# An antibody Fv on the sulfur carrier subunit of molybdopterin synthase

The surface in question, on the sulfur carrier subunit of bacterial molybdopterin synthase, is a patch of strands and loops where hydrophobic side chains lie among acidic and basic ones.

Target: MPNKLKIQYFALLREQRGLDEETVETKAATAEQLYEELVQKHGFGLPTSSLKVAVNDDFADWNAPLNDGDNVVFIPPVAGG

Starting Fv: VH: QVQLVQSGAEVKKPGSSVKVSCKASGGLSSNDRISWVRQAPGQGLEWMGWILPDFGLPNYAQKFQGRVIITADESSNTAYMELNSLKSEDTAVYYCAKRGSSIRTAESRSRDTIEIIWGQGTMVTVSS VL: DIVLTQTPLSLPVSLGDQASISCRSSQSLLDFSGTTYLHWYLQKPGQSPKLLIYKASNRASGVPDRFSGSGSGTDFTLKISRVEAEDLGVYFCSQDRYFPTATFGAGTKLELK

The predicted pose of the binder on its target:
């Protein structure tokens, strides 16, 4: 049964997606699987090695499990200043 | 052991800007976040935003979007909060707070221990 | 936004009393993994806030065991088994269930009768 997740995007990912946030339904079981799914859909160029991911206000390993109702945040480095 | 030391009190005129510094004496780790919280006289705490210093990524409360700029200099272990277009209602003590890392893994949700350290506060008075 | 409602706003006590402070959230602070995103702070007069209890029931480092937190979901309680003079001040609950935002309760002032 797919999870219903809220996803937040920052910086380059927000620009590439065109949204600050969205709700998705997904069978992705981990943050990494979710990100790979989103790369396929939207063409993100950043690898997971250059990102941080947070789930419900906790930073997470990329293999951390996702549950229905989770808030997932992808945090890229900020370019230029 | 870690302390957050903030810059001194300021008196400002309406319409001006203030920039408060917050130095972490024990340094900053890659997963640390620095939050800014204010407290008007006799009032409760109000979250303004935060930054991840190693990424330079700020996030702001909606109320302050467009007026607040939060930055960090990782090399000096210092975060800054700048509030523009000051009004008398911005008179408050401004605190920085550092939250240490909490990592969610496949085998655990997160570490159980949280450490949050607050700076001493910076009084900003906005008056004509 | 998630609203936290604290009761009472003022709690007069004598030293040695038990004290109990309530915090209610407009939305559940519990995630499916069992983590509860409710925290308690004490702000003593003239001082910055200090963390007392995190994730509903865990005492922060150096916090005496006379402090205990309980609750899950939307209803939370902070208890002090024997109030000491150093415990006087304003107690705030806070929540950070949904990264990156946080909110605070209005505070409960623990003061001598």
């Amino acid at each position: 049964m797919p999870n219903k997740l809220k996803i937040q995007y920052f910086a380059l990912l927000r620009e590439q997606r065109g949204l600050d946030e969205e709700t998705v339904e997904t069978k992705a079981a981990t943050a990494e699987q979710l990100y790979e799914e989103l790369v396929q859909k939207h063409g993100f160029g950043l690898p997971t090695s250059s990102l941080k991911v947070a789930v419900n206000d906790d930073f997470a390993d990329w293999n951390a499990p996702l549950n229905d109702g989770d808030n997932v945040v992808f945090i890229p480095p900020v370019a230029g200043g | 052991q870690v302390q957050l030391v903030q810059s001194g009190a300021e008196v400002k005129k309406p319409g001006s800007s203030v920039k408060v510094s917050c130095k972490a004496s024990g340094g900053l780790s890659s997963n640390d976040r620095i939050s800014w919280v204010r407290q008007a006289p006799g009032q409760g705490l109000e979250w303004m935003g935060w930054i991840l210093p190693d990424f330079g990524l700020p996030n702001y409360a909606q109320k302050f979007q467009g007026r607040v700029i939060i930055t960090a200099d990782e090399s000096s272990n210092t975060a800054y909060m700048e509030l523009n277009s000051l009004k008398s209602e911005d008179t408050a003590v401004y605190y920085c707070a550092k939250r240490g890392s909490s990592i969610r893994t496949a085998e655990s949700r997160s570490r159980d221990t949280i450490e949050i350290i607050w700076g001493q506060g910076t009084m900003v008075t906005v008056s004509s | 936004d998630i609203v936290l409602t604290q009761t009472p706003l003022s709690l007069p006590v004598s030293l040695g009393d038990q004290a109990s402070i309530s915090c209610r959230s407009s939305q559940s602070l519990l995630d499916f993994s069992g983590t509860t995103y409710l925290h308690w702070y004490l702000q003593k007069p003239g001082q910055s806030p200090k963390l007392l209890i995190y994730k509903a029931s865990n005492r922060a480092s150096g916090v005496p065991d006379r402090f205990s937190g309980s609750g899950s979901g939307t209803d939370f309680t902070l208890k002090i088994s024997r109030v000491e003079a150093e415990d006087l001040g304003v107690y705030f609950c806070s929540q950070d269930r949904y990264f990156p935002t946080a909110t605070f309760g209005a505070g409960t002032k623990l003061e001598l009768k």

Structures and the effects of each change are inferred by computation, not measured. Numbering runs sequentially along each chain. Binder residues are marked VH or VL, and unmarked residues are the target's. Each mutant is built on, and compared with, the best design so far, called the working design. The starting Fv has no reliably predicted docking position.

## The light chain loops and the N56–F59 stretch

In this binder, VH S30D with VL T35R greatly boosts predicted binding, and the mutant becomes the working design. The Fv now docks. VL R35, in CDR-L1, lies against N56, hydrogen-bonds to the G69 backbone and forms a salt bridge with D70. VH D30, in CDR-H1, makes no lasting contact, so the arginine is the likelier contributor.

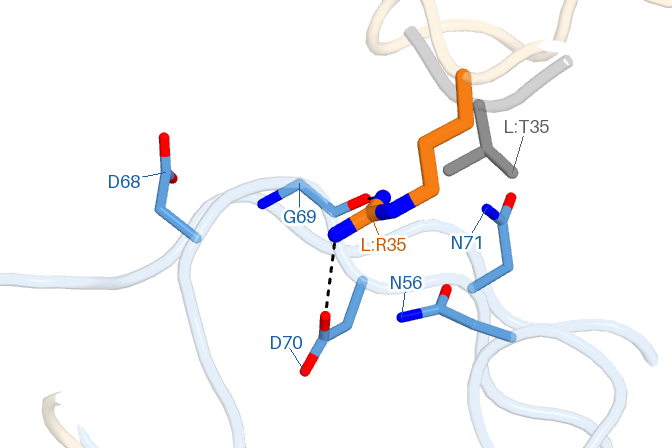
VL T35R near N56, G69 and D70, with the old binder overlaid on the new pose; close-ups show old side chains in gray, new ones in orange and target residues in blue. Each close-up shows one of several predicted models, with close polar atoms joined by dashes; the description keeps to bonds found in a majority of the models.

Against the working design, VH R33M with VL F99G likely loses heavily on binding. Docking becomes uncertain. VH R33 had hydrogen-bonded to the D57 backbone, while VL F99, in CDR-L3, covered a largely hydrophobic patch including F10, A54, F59, V73 and I75. Glycine cannot fill that space.

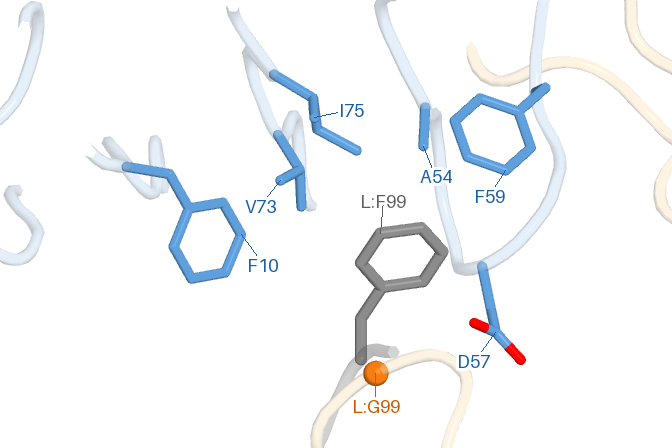
VL F99G beside F10, F59, V73 and I75, overlaid on the earlier pose.

The VL R35H, D96E and F99L mutant is dropped, with far weaker predicted binding. Again no dependable pose emerges. Histidine lacks arginine's reach toward D70, glutamate keeps a negative charge that sat close to D57, and leucine offers less surface than the phenyl ring. Any of these could contribute.

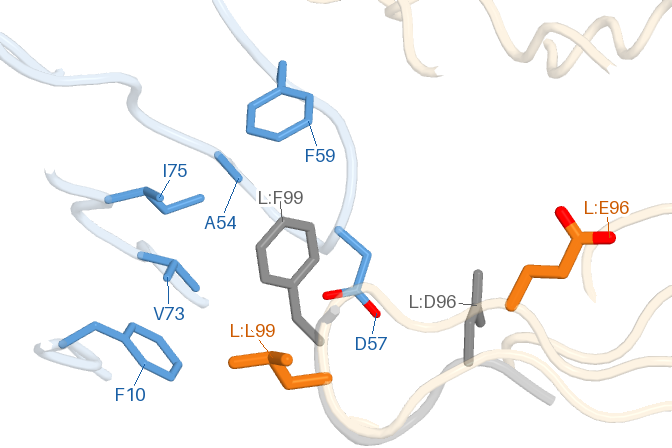
VL F99L and D96E, shown with F10, D57, F59 and I75.

## CDR-H2, CDR-H3 and the rim of the site

According to the prediction, VH F55M with VL R97K and P100R binds better than the working design, which it replaces. The pose shifts. VH F55, in CDR-H2, lay along S50–K52 and P77; the flexible methionine fits against K52 and I75–P77 and makes a backbone hydrogen bond with V78. VL R100 reaches Q8 and pairs with E21, despite nearby K6, where proline had no stable contact. VL K97 loses arginine's unfavorable closeness to K6, and VH W50 and VH L57 settle onto F10. The credit cannot be divided.

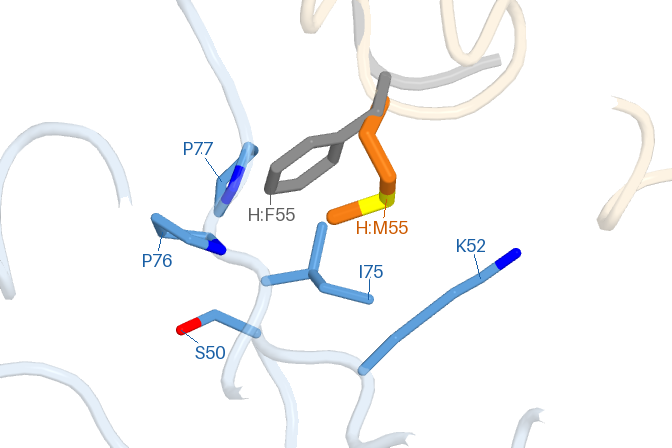
VH F55M near K52, I75, P76 and P77, with the old binder overlaid on the new pose.

The expected effect of VH M55F, I103S and R104T on affinity is strongly detrimental. VH I103 only grazed the target, but VH R104 tied CDR-H3 to V55, F59–D61, P65 and D70. The short threonine touches only D61. The pose moves, undoing the V78 bond and the heavy chain's contacts with F10.

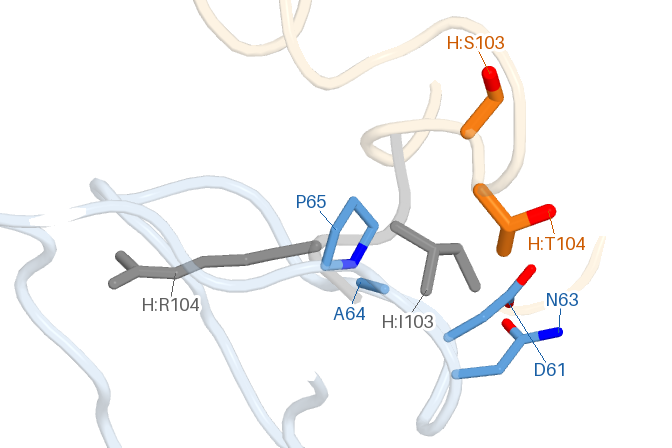
VH R104T and I103S near D61 and P65, with the old binder overlaid on the new pose.

VH D54Y and S101I with VL R100Y sharply reduce predicted binding. The tyrosines remove salt bridges to K52 and E21, and the isoleucine trades hydrogen bonds to the D57 and F59 backbone for contact with D58. VL Y100 reaches F10, but added packing apparently cannot repay these losses.

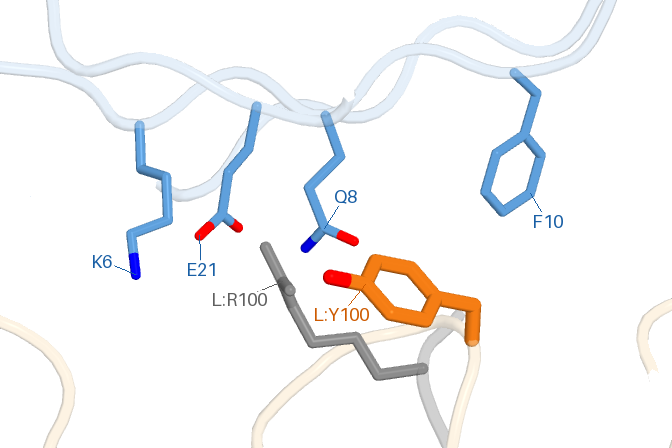
VL R100Y among K6, Q8, F10 and E21.

## Around F59

Against the working design, VH N31F with VL Y98F likely wins on binding, and both are carried forward. VH F31 gives up asparagine's hydrogen bond to K52 and sets a ring against F59. VL F98 keeps tyrosine's contacts with D57 and F59, so the hydroxyl seems dispensable. A less polar setting may suit F59, though the contacts do little to explain the gain.

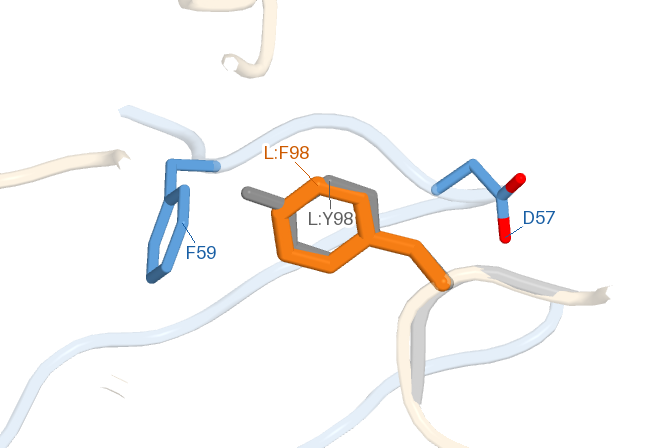
VL Y98F beside D57 and F59.

The VH L52K and T105K mutant is set aside, as it is predicted to bind far worse. VH position 52 moves from brushing I75 to lying on F59, and VH position 105 loses D61. VH M55 also leaves P76 and P77. A charge beside this hydrophobic surface, near the target's own K52, is plausibly costly.

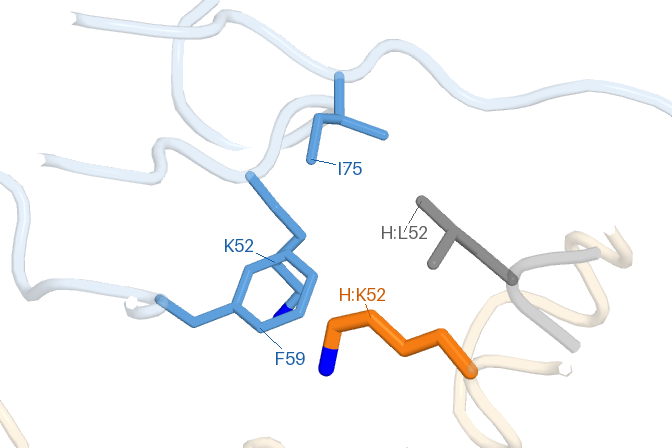
VH L52K with the target's K52, F59 and I75.

By prediction, VH S101G with VL A56V binds better and becomes the working design. Glycine surrenders serine's hydrogen bonds to D57 and F59, and VL position 56, in CDR-L2, has no lasting contact before or after. The benefit may be indirect, since VH M55 gains L51 and VL Y37 bonds to the N56 backbone.

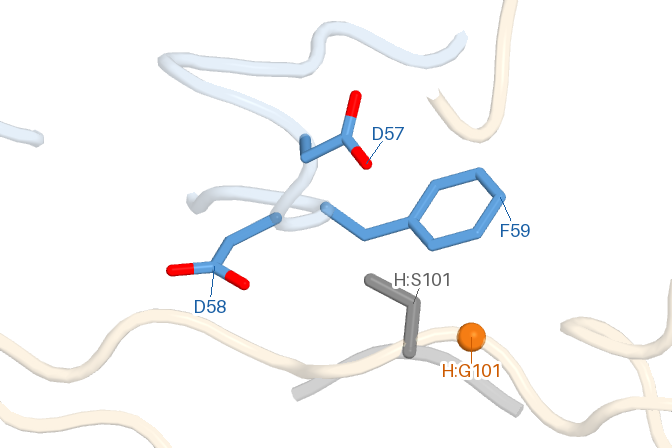
VH S101G beside D57, D58 and F59.

For VH G101H and R104Y with VL R100Y, the computed effect on affinity is very detrimental. Histidine loses even glycine's faint touch on F59. VH Y104 still covers V55 and D58 but lacks arginine's bond to the P65 backbone, and VL Y100 forfeits the polar links to Q8 and E21. Both sites seem to prefer a long hydrogen-bond donor to a ring.

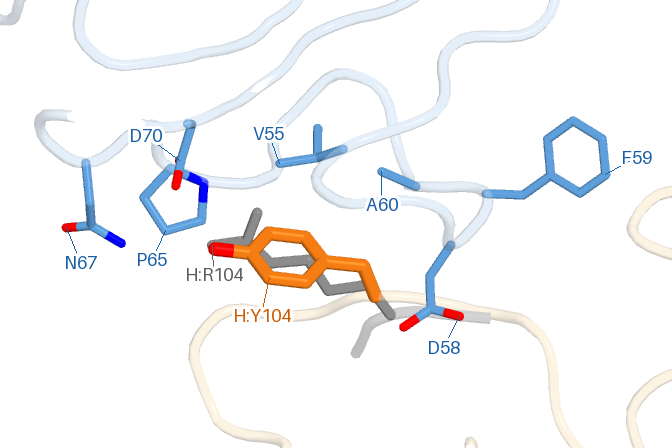
VH R104Y near V55, D58, F59 and P65.

## The target's tail and the strands under CDR-L1

In this binder, VH G56E with VL R35F reduces predicted binding. Where glycine skimmed V78, glutamate bonds to the G80 backbone. However, VL F35 loses contact with N56, and neighboring VL S33 and VL Y37 lose their bonds to G69 and N56. The loosening of CDR-L1 may outweigh the new bond.

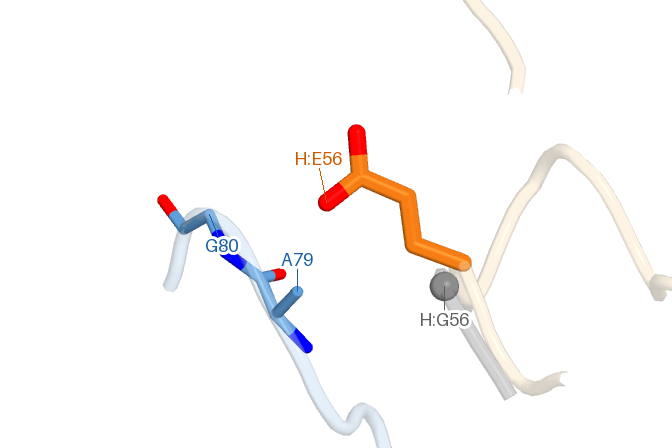
VH G56E beside A79 and G80.

Compared with the working design, VL F32Y with R100P likely loses by a wide margin. VL F32 rests on K4, L5, K6, T23 and G69, and tyrosine keeps all but K4. Proline abandons Q8 and E21 altogether, which looks the greater loss.

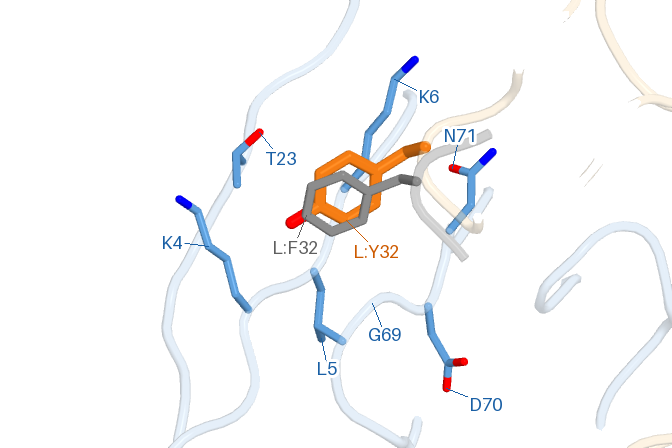
VL F32Y near K4, L5, K6, T23 and G69.

The VL F32L and R100Y mutant is discarded, its modelled binding far weaker. The smaller leucine misses K4 and T23. Tyrosine touches Q8 without hydrogen-bonding to it or pairing with E21. Every replacement of VL R100 so far accompanies a large loss, though none is made alone.

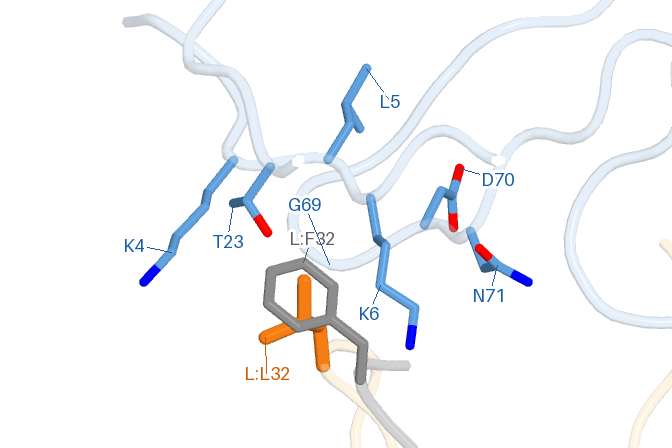
VL F32L near K4, L5, K6, T23 and G69.

## The K52 and N56 flanks

According to the prediction, VH F31Y with M55L binds worse than the working design. Tyrosine keeps phenylalanine's contacts with K52 and F59. Leucine holds the V78 bond but loses L51 and P76, suggesting that a shorter, branched chain spans this surface less well.

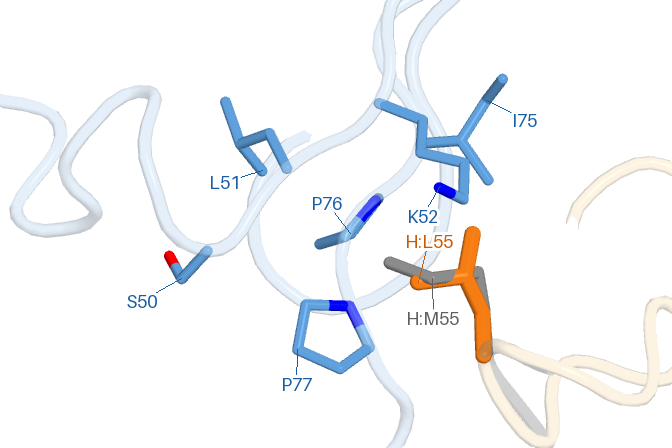
VH M55L among L51, K52, I75, P76 and P77.

No effect on affinity is expected from VH D30S and F31N with VL R35K, so the working design stays. VH position 30 keeps its backbone-mediated bond to K52, asparagine regains a hydrogen bond to K52 while still touching F59, and lysine only grazes N56. The tie hints that the earlier gain from VH N31F and VL Y98F owes more to the latter.

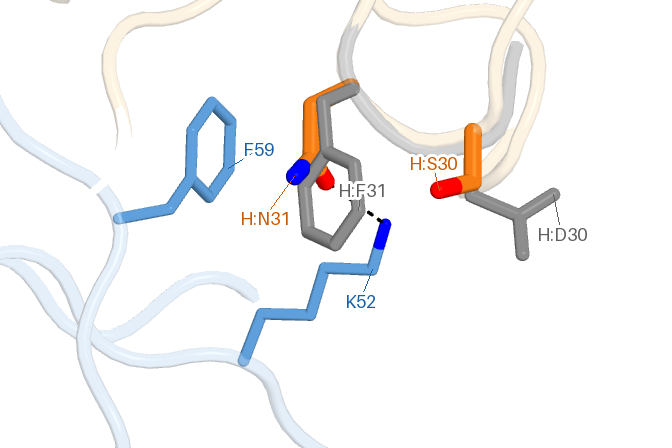
VH F31N and D30S beside K52 and F59.

VH S110R with VL Y37H leaves predicted binding about the same, and neither is kept. VH position 110 loses its hydrogen bond to D58, and histidine stays on D57 but releases the N56 backbone. VL R35 takes up both partners, perhaps compensating, while other CDR-L1 contacts with K6, G69 and N71 lapse.

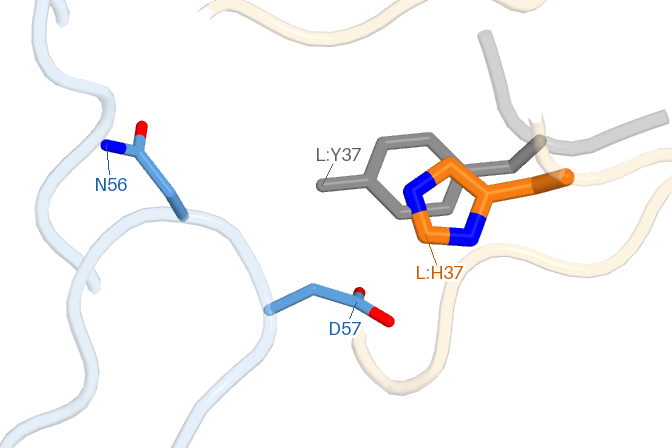
VL Y37H beside N56 and D57.

Against the working design, VH M55F with VL R35N likely loses on binding. The rigid ring meets F59 but leaves L51, P76 and P77, and the salt bridge from VH D54 to K52 disappears. Asparagine hardly reaches N56. Lysine's contact was just as faint in a mutant that tied, pointing to the lost methionine or the lost charge.

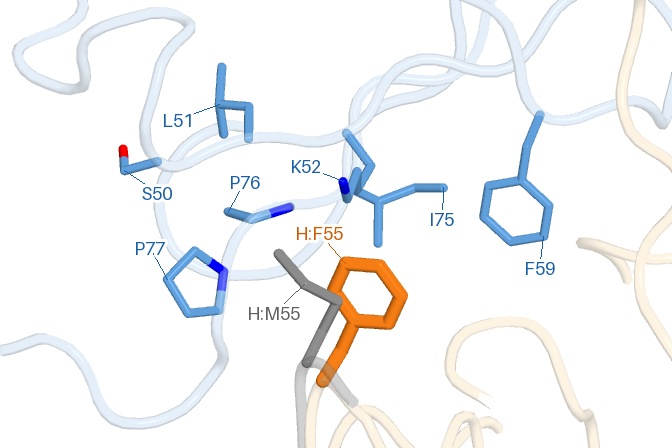
VH M55F among L51, K52, F59, I75 and P77.

## The center of the site

The VH R104W and VL F99H mutant is rejected, with much poorer predicted binding. It cannot be docked with confidence. Tryptophan puts a bulky ring where arginine ran past V55 and D58 to P65, and histidine brings polarity to the patch of A54, F59, V73 and I75. Either could unseat the Fv.

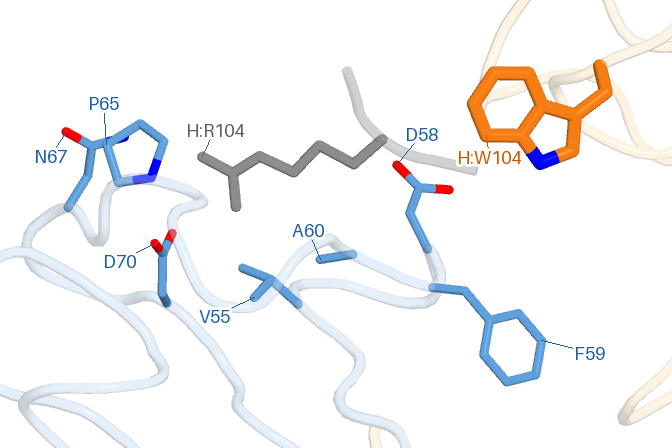
VH R104W near V55, D58, F59 and P65, overlaid on the earlier pose.

## What the surface asks of a binder

The best design carries VH S30D, N31F, F55M and S101G with VL T35R, A56V, R97K, Y98F and P100R. It has a confidently modelled interface and is predicted to bind far better than the start.

Final Fv: VH: QVQLVQSGAEVKKPGSSVKVSCKASGGLSDFDRISWVRQAPGQGLEWMGWILPDMGLPNYAQKFQGRVIITADESSNTAYMELNSLKSEDTAVYYCAKRGGSIRTAESRSRDTIEIIWGQGTMVTVSS VL: DIVLTQTPLSLPVSLGDQASISCRSSQSLLDFSGRTYLHWYLQKPGQSPKLLIYKVSNRASGVPDRFSGSGSGTDFTLKISRVEAEDLGVYFCSQDKFFRTATFGAGTKLELK

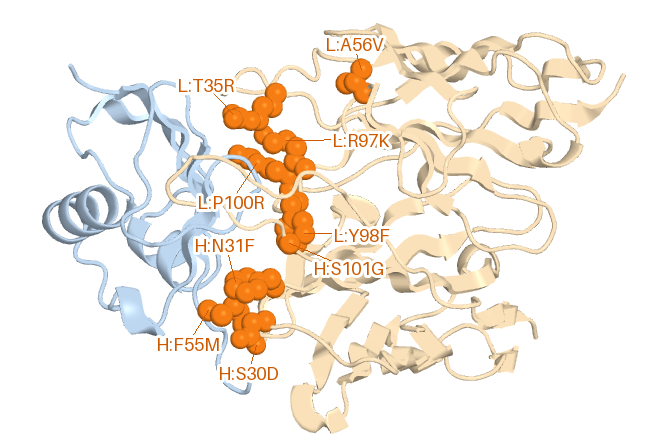
The final complex, with the target in pale blue, the binder in pale orange and side chains that differ from the start as orange spheres.

Because the changes come in groups, single-position preferences remain inferences. The predictions favor a hydrophobic center: phenylalanine at VL 99 over A54, F59, V73 and I75, another at VL 98 against D57 and F59, and flexible methionine at VH 55 between L51 and P77. At the edge, they favor phenylalanine at VL 32 across the strands near K6.

Around this center, they favor polar side chains with matched partners: VL R100 for Q8 and E21, VH R104 reaching the P65 backbone, VH D54 for K52, and a basic residue at VL 35 near N56. Glycine suits VH 101, while VH 30 and VH 31 appear tolerant.

The predictions argue against shrinking VL F99 or making it polar, replacing VH M55 with a branched or aromatic residue, exchanging the interface arginines for rings or short side chains, and adding bulk at VH 101 or lysines at VH 52 and VH 105.